The target is a bacterial site-specific DNA-methyltransferase (adenine-specific).

Target sequence: MPFYTPLRYPGGKGRLGPWLGELMRYNRISGGWYVEPYAGGAGAAIYLLLEGYVDHIVINDVDPFVHAFWWAVLNDTEELLRLVAETPVNLGTWYLQKQVLASPEAYSTTQVGFATFFLNRTNRSGILSGGVIGGQTQAGKYRLDARYNKRELAKRIRRIAARRRHISLYCEDAVQLIEGLQSDLPAKTLLYLDPPYYSKGSQLYRNFYNSEDHTKISKVVSQLRHPWLVTYDDCDFIRGLYQGFPSVTFSLYYSTHLSRPKATEVMFYGNLILHRAPTLRR

Starting minibinder sequence: MRRRRLDDDDDDEEELEDFRRNPPRYYADMLELYERAYRAWERTGFFGDERKRSAFSLLLRRLRRFRRRR

Backbone model:
Amino acid sequence: MPFYTPLRYPGGKGRLGPWLGELMRYNRISGGWYVEPYAGGAGAAIYLLLEGYVDHIVINDVDPFVHAFWWAVLNDTEELLRLVAETPVNLGTWYLQKQVLASPEAYSTTQVGFATFFLNRTNRSGILSGGVIGGQTQAGKYRLDARYNKRELAKRIRRIAARRRHISLYCEDAVQLIEGLQSDLPAKTLLYLDPPYYSKGSQLYRNFYNSEDHTKISKVVSQLRHPWLVTYDDCDFIRGLYQGFPSVTFSLYYSTHLSRPKATEVMFYGNLILHRAPTLRR
Amino acid sequence: MRRRRLDDDDDDEEELEDFRRNPPRYYADMLELYERAYRAWERTGFFGDERKRSAFSLLLRRLRRFRRRR
């Protein structure tokens, strides 16, 4: 499967793109719109657009750093590309980009967006506050440029920017976005929601959504007239919120080889028929 | 030695697994960054749109309420 997004986004479901395209075709909504209220790296959305499954994508994320990057891709493309081409990929630059995020008021939107992208590609797991690939000594198996192929990433940025008329970018609360869009969405629309996980692991990771937040999004989703999907890690509270809708479990990592442990998620869906169980393609 | 080229698949699964097991340091650093960004963009009008400001303010309130529990 080709990767079209320039961002690495932990827990993203970009590998679901081929399955989503087949689902839209099966439900006769291909060539329509695709909406991700929790887009992150937008890997699935960009895949569907560039592979021709949809005519338009709506990308939303409340993360202002992620938003600044997407804004720069769509609205200041040439300056972003200049920064990609000209910025050296070394520890000195890595520290400078951290300072850009620490004092964003001193920099342009595009400079903040570039710093986000730079740290996303040079940090472990794409975590903006995380450690640099290869560590401060750069003595590891991989160094900070291991995932920073300038030519390939610039090509991805150009491909996305060439489709800017087919991309709507938002930085809003997901409930507010959906409520504002509903009357304007074409009949051929799929909404895919991958909200913050609920499970009892790290409370800080899930803590920008509490039980009331998850309940509120579930009520909005249950009232949608368009085809929709929601994915979560499997737990009783979430199953209770989507009681009355069909569900299926699937593996975050689907392999024909038994060497890799599977992780299980639950998908709830409405106003559509699943053609088959979800599969994340390699 | 030849540097490894872009590979979105390799090491992501191991890094993602480590992230899932050890996330608390990540959120503490992210909240501080988001608070600084909010203050900066509130002053400069970066988004120019009150809905974006409101959404970001809501994000911060959500993150802060769990910090107080610890």
């Amino acid at each position: 499967m080709p990767f079209y997004t320039p961002l690495r986004y932990p827990g993203g479901k970009g590998r679901l793109g081929p399955w989503l395209g087949e689902l839209m075709r099966y439900n006769r909504i291909s060539g329509g719109w695709y909406v991700e209220p929790y887009a992150g790296g937008a890997g699935a959305a960009i895949y569907l657009l560039l592979e021709g499954y949809v005519d338009h994508i709506v990308i939303n994320d409340v993360d202002p750093f992620v938003h600044a990057f997407w804004w720069a891709v769509l609205n200041d493309t040439e300056e972003l590309l200049r920064l990609v081409a000209e910025t050296p990929v070394n520890l000195g630059t890595w520290y400078l980009q951290k300072q850009v995020l620490a004092s964003p008021e001193a920099y342009s939107t595009t400079q903040v967006g570039f710093a986000t992208f730079f740290l996303n590609r040079t940090n472990r797991s794409g975590i903006l506050s995380g450690g640099v690939i290869g560590g401060q000594t750069q003595a590891g198996k991989y160094r900070l440029d291991a995932r920073y192929n300038k030519r390939e990433l610039a090509k991805r940025i150009r491909r996305i920017a060439a489709r800017r008329r087919h991309i709507s970018l938002y930085c809003e609360d997901a409930v507010q976005l959906i409520e504002g869009l509903q009357s304007d969405l074409p009949a051929k629309t799929l909404l895919y929601l991958d909200p913050p996980y609920y499970s009892k692991g790290s409370q800080l990771y899930r803590n920008f959504y509490n039980s009331e937040d998850h309940t509120k999004i579930s009520k909005v989703v249950s009232q949608l007239r368009h085809p929709w999907l929601v994915t979560y890690d499997d737990c009783d509270f979430i199953r209770g919120l989507y009681q009355g809708f069909p569900s299926v479990t699937f593996s975050l990592y689907y392999s024909t080889h038994l060497s890799r442990p599977k992780a299980t998620e639950v998908m709830f869906y409405g106003n559509l028929i699943l053609h088959r169980a979800p599969t994340l393609r390699r | 030695m030849r540097r490894r080229r872009l590979d979105d698949d390799d090491d992501d699964e191991e890094e993602l697994e480590d992230f899932r097991r050890n996330p608390p340091r990540y959120y503490a650093d992210m909240l501080e960054l988001y608070e600084r960004a909010y203050r900066a963009w509130e002053r400069t009008g970066f988004f120019g749109d009150e809905r974006k400001r409101s959404a970001f303010s809501l994000l911060l309130r959500r993150l802060r309420r769990f910090r107080r529990r610890r």

All structures and binding outcomes here are computed predictions, and none has been measured.

## Position 34

What does Y34→N do in the binder's first helix, where the tyrosine hydrogen-bonds to target D63 and packs against D63, P64 and F65?

The variant is far less likely to bind, by the model, which cannot place it reliably on the target. Asparagine is probably too short to supply both the hydrogen bond and the ring's packing. The starting sequence remains the working design.

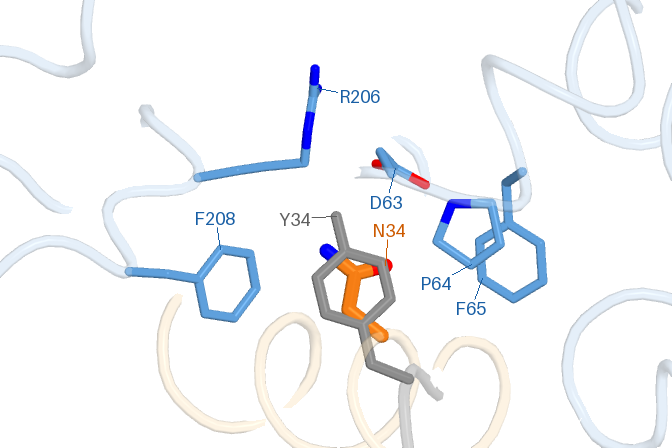
Y34→N near target D63, P64 and F65, with the old side chain gray, the new one orange and target residues blue. Here and below, any dashes link polar atoms that lie close in one sampled model; a bond that most other predictions lack is treated as absent in the text.

## Positions 41 and 63

Binder W41 rests on target P64 and V112, and binder L63 on target F208. What follows from W41→A with L63→M?

Predicted binding is about the same, so neither is kept. A41 has no lasting contact, while M63 still meets F208. The binder shifts and gains contacts elsewhere, which may offset the missing ring.

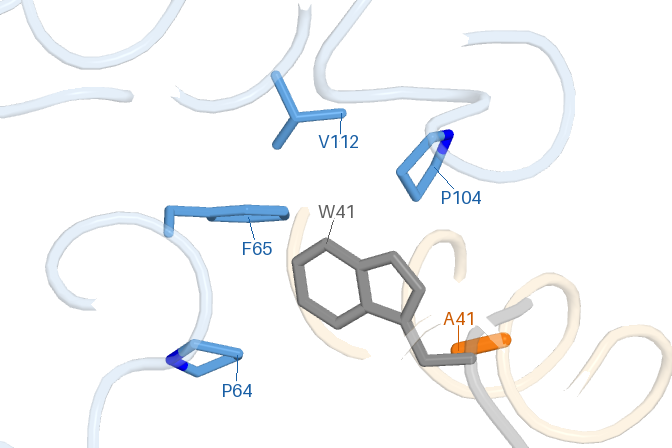
W41→A near target P64, F65, P104 and V112.

## Positions 10 and 46

How do the loop substitutions D10→E and F46→R fare, given that D10's backbone hydrogen-bonds to target R147 and F46 lies against target A68 and T109?

This variant is predicted to bind more tightly and becomes the working design. E10 keeps the backbone bond, R46 hydrogen-bonds to the backbone of target E105, and the binder repositions. Arginine may suit that acidic neighborhood, though either substitution could be responsible.

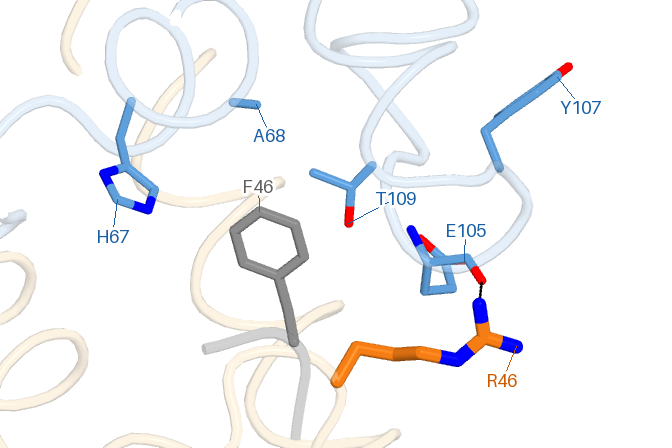
F46→R near target A68, E105 and T109.

## Position 23

P23, in the binder's first helix, has no stable contact with the target. What does P23→F change?

By the model, the variant is more likely to bind, and F23 is carried forward. Its ring packs against target L204. The gain plausibly comes from covering that hydrophobic side chain, and perhaps from removing a proline, which tends to disrupt helices.

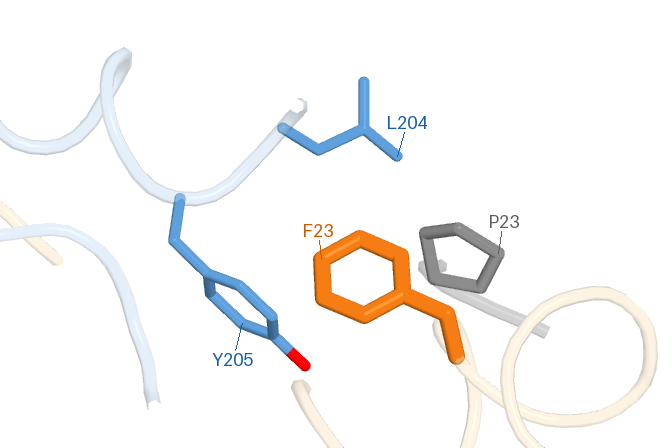
P23→F beside target L204 and Y205.

## Positions 19 and 56

What happens with F19→L and F56→L, when the first ring contacts target I127 and Y205 and the second target P64?

The variant is predicted to bind about as tightly as the working design, which stays. L19 only grazes target S125 and I127, and L56 loses steady contact. Neither ring appears essential.

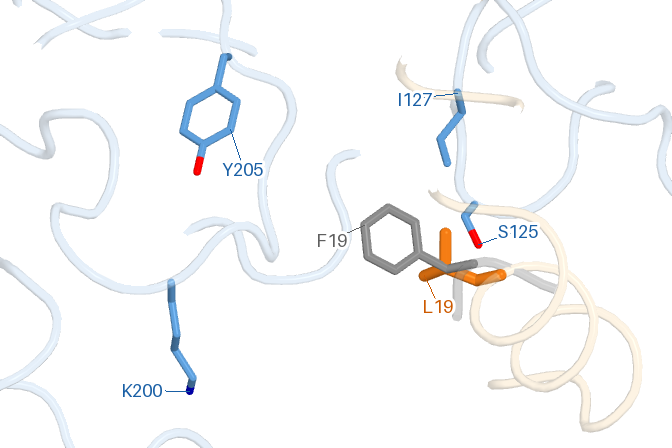
F19→L near target S125, I127 and Y205.

## Position 18

D18, in the first helix, packs against target R124 and forms a salt bridge with it. What is the effect of D18→Y?

Weaker binding is predicted, and D18 stays. Tyrosine still lies against R124 but cannot pair with its charge, suggesting that the charge matters more here than the packing.

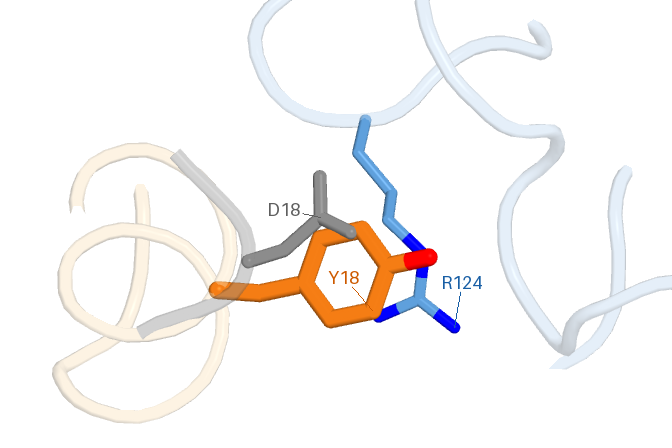
D18→Y beside target R124.

## Positions 19 and 36

Binder F19 sits on target I127 and Y205, and binder R36 on target A102. Where do F19→E and R36→W lead?

The model finds the variant about equally likely to bind, and it is set aside. E19 still reaches I127, while W36 makes no consistent contact. Position 19 again seems tolerant, even of a charge.

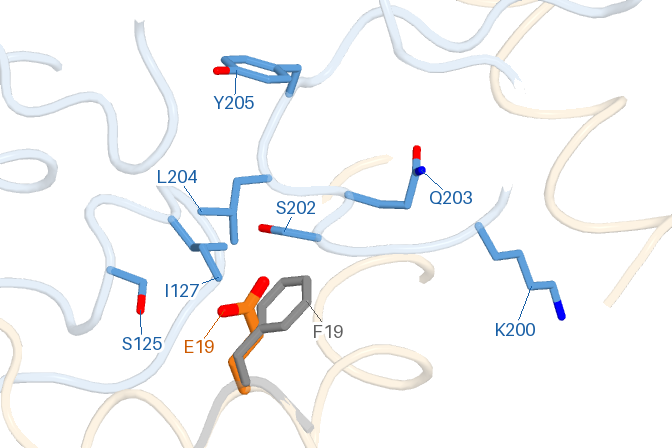
F19→E near target I127, L204 and Y205.

## Positions 16 and 55

What comes of L16→R and A55→G, one in each helix, where L16 contacts target R260 and A55 contacts target E172?

The variant is predicted to bind more tightly, so both substitutions join the working design. R16 has no steady partner, and G55 only brushes target V62 and D173. Contacts also rearrange along the binder's acidic N-terminal loop, but none clearly explains the gain or singles out either substitution.

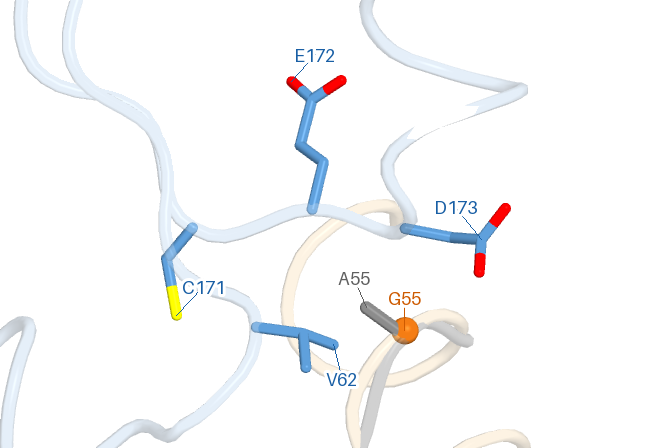
A55→G near target V62, E172 and D173.

## Positions 9 and 11

In that loop, D9 packs on target F3 and forms a salt bridge with target R15, while D11 forms one with target R260. How does the binder respond to D9→L with D11→T?

It is less likely to bind, by the model, and both aspartates stay. L9 still packs on F3 and R15, T11 skims target R8, P10 and S255, and the binder shifts. Removing two negative charges from beside these arginines is a likely cause.

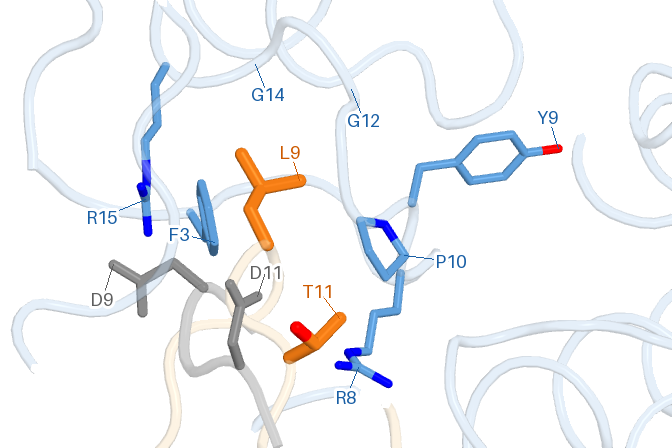
D9→L and D11→T near target F3, R8, P10 and R15.

## Position 41

Binder W41 now lies across target P64, F65, P104 and E105. What does W41→F do?

The variant is predicted to bind more weakly and is dropped. F41 holds none of those contacts steadily. Tryptophan's larger ring may be needed to span the patch in this design. Alanine was tolerated earlier, but alongside another substitution and when W41 touched fewer residues.

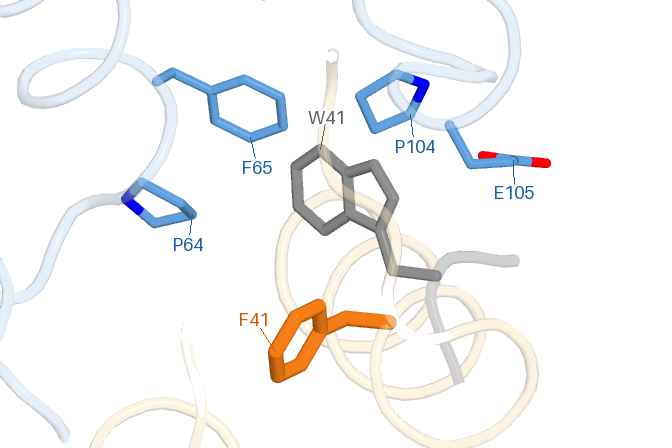
W41→F near target P64, F65, P104 and E105.

## Positions 5 and 11

Binder R5 hydrogen-bonds to the backbone of target D145 and Y148 and packs on N149, while binder D11 pairs with target R260. What results from R5→P with D11→L?

Predicted binding is weaker, leaving the working design unchanged. The binder shifts, and P5 loses steady contact. L11 packs on target P10, S125 and L258 and makes a backbone hydrogen bond with S255. These additions apparently fail to replace the lost polar interactions, though the cost cannot be divided between the substitutions.

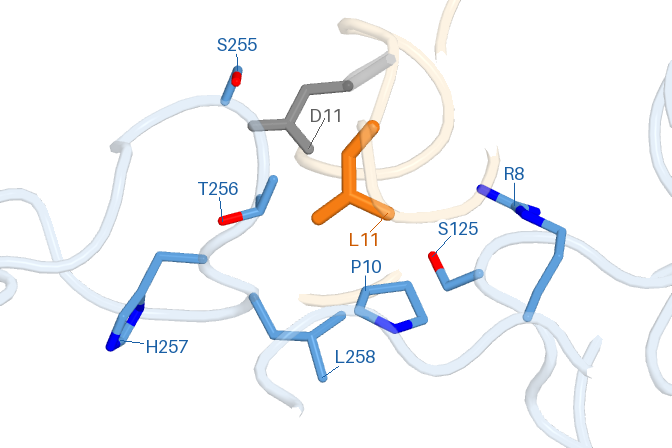
D11→L near target P10, S125, S255 and L258.

## Positions 29 and 54

What about D29→E and S54→E, at helical positions that only graze target S129 and Q176, respectively?

The predicted strength of binding hardly moves, and neither is adopted. E29 remains marginal, while E54 hydrogen-bonds to Q176. A bond at the interface's edge may add little because water competes for both partners.

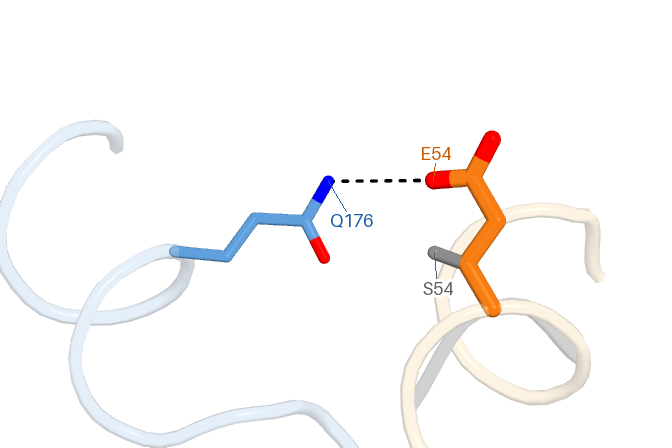
S54→E beside target Q176.

## Positions 13 and 54

Binder E13 has no regular target contact, and binder S54 just reaches target Q176. How does E13→P fare with S54→E?

The variant is about as likely to bind, by the model, and is not kept. Neither new residue holds a contact, so the earlier E54 bond looks unreliable. Proline may be tolerated because position 13 is at the start of the helix.

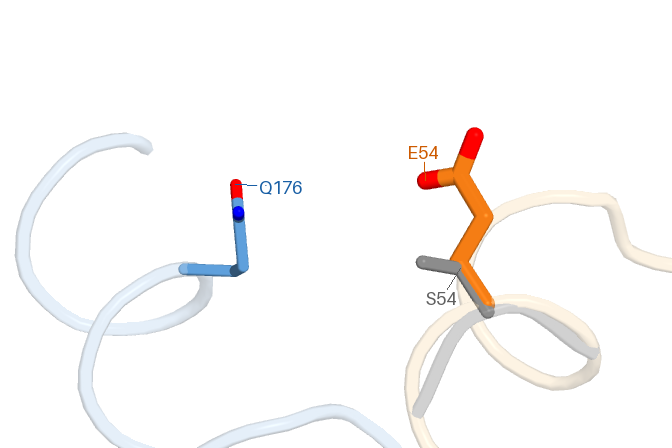
S54→E, from the variant also carrying E13→P, near target Q176.

## Position 11

What does D11→L do alone, replacing the loop aspartate that pairs with target R260?

This variant is predicted to bind more weakly, so D11 remains. Leucine packs on target P10, S125 and L258, and neighboring loop contacts rearrange. All variants replacing D11 so far have lost ground, suggesting that this basic surface prefers a negative charge to extra packing.

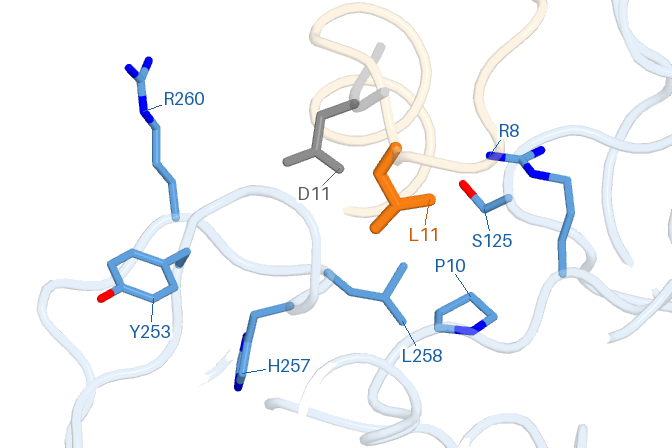
D11→L near target P10, S125, L258 and R260.

## Position 69

Near the binder's C-terminus, R69 makes only glancing contact with target N207. What follows from R69→K?

Predicted binding is essentially unchanged, and R69 stays. Lysine keeps the charge and has no steady contact. The salt bridge between binder D11 and target R260 also disappears without evident cost, so D11's overall charge may matter more than that particular pairing.

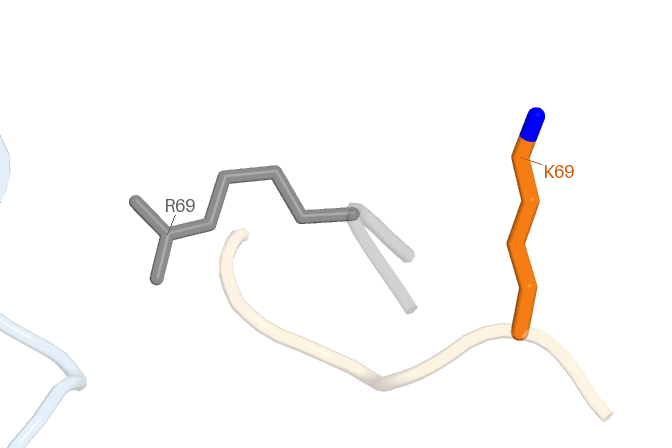
R69→K, with the old binder laid onto the new pose and no target residue close enough to draw.

## Positions 29 and 66

How does D29→E combine with F66→Y, when D29 brushes target S129 and F66 packs against target N207 and F208?

The model predicts much the same binding, and the working design stands. Both positions keep their contacts. The ring probably does the work at 66, with the added hydroxyl finding no partner.

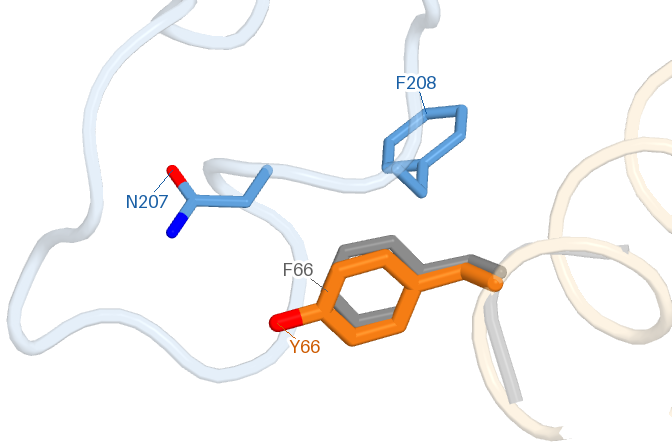
F66→Y beside target N207 and F208.

## Positions 51 and 65

In the second helix, R51 forms a salt bridge with target E172 and packs on Q176. R65 forms one with target D213, packs on N210 and hydrogen-bonds to F208's backbone. What do R51→E and R65→E do together?

The variant is predicted to bind far more weakly and is discarded. E51 loses steady contact, E65 only skims N210, and the binder shifts. Two attractions have probably become repulsions, though each one's share is unknown.

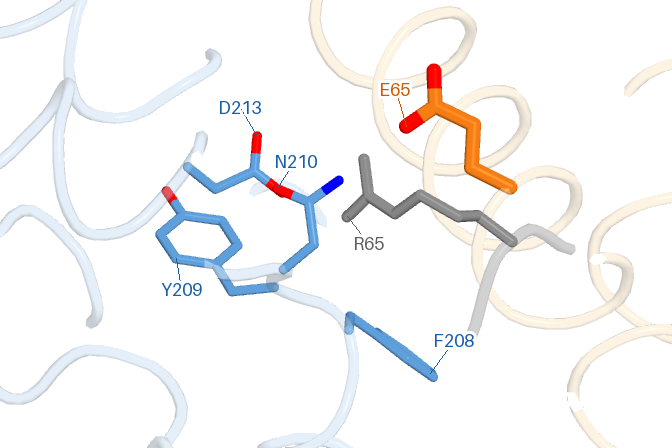
R65→E near target F208, N210 and D213.

## The resulting design

The best design carries D10→E, L16→R, P23→F, F46→R and A55→G, and by the model it is far more likely to bind than the starting sequence.

Final sequence: MRRRRLDDDEDDEEEREDFRRNFPRYYADMLELYERAYRAWERTGRFGDERKRSGFSLLLRRLRRFRRRR

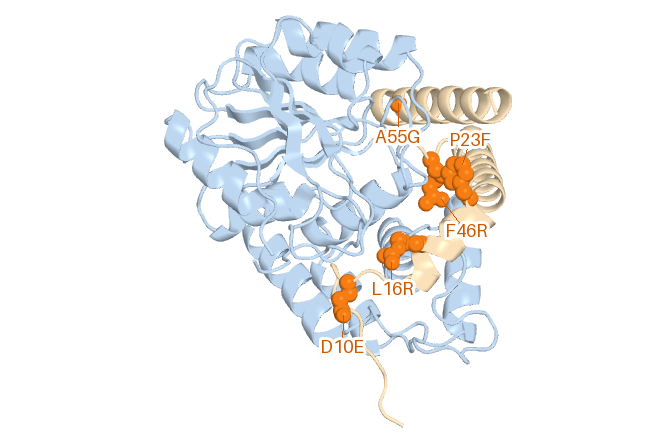
The final complex, with the target pale blue, the binder pale orange and the changed side chains as orange spheres.

## What the target wants

The predictions favor large aromatic side chains along the binder's first helix. F23 covers target L204, Y34 combines packing on target F65 with a hydrogen bond to D63, and W41 spans target P64 to E105. Shrinking Y34 is especially costly, while the evidence for W41 is mixed.

Around this core, they favor matched charges. The N-terminal loop and early first helix suit acidic residues, notably D11 and D18, facing target arginines such as R260 and R124. The second helix suits basic residues, with R51 and R65 facing target E172 and D213. Binder R62 also pairs with target D173 and D213, though it was never varied.

Binder positions 13, 19, 29, 36, 54, 56, 63, 66 and 69 appear to tolerate the substitutions tried, mostly in pairs. The predictions argue against reversing the second helix's charges or trading D11 or D18 for uncharged bulk, even when the new side chain packs against the target.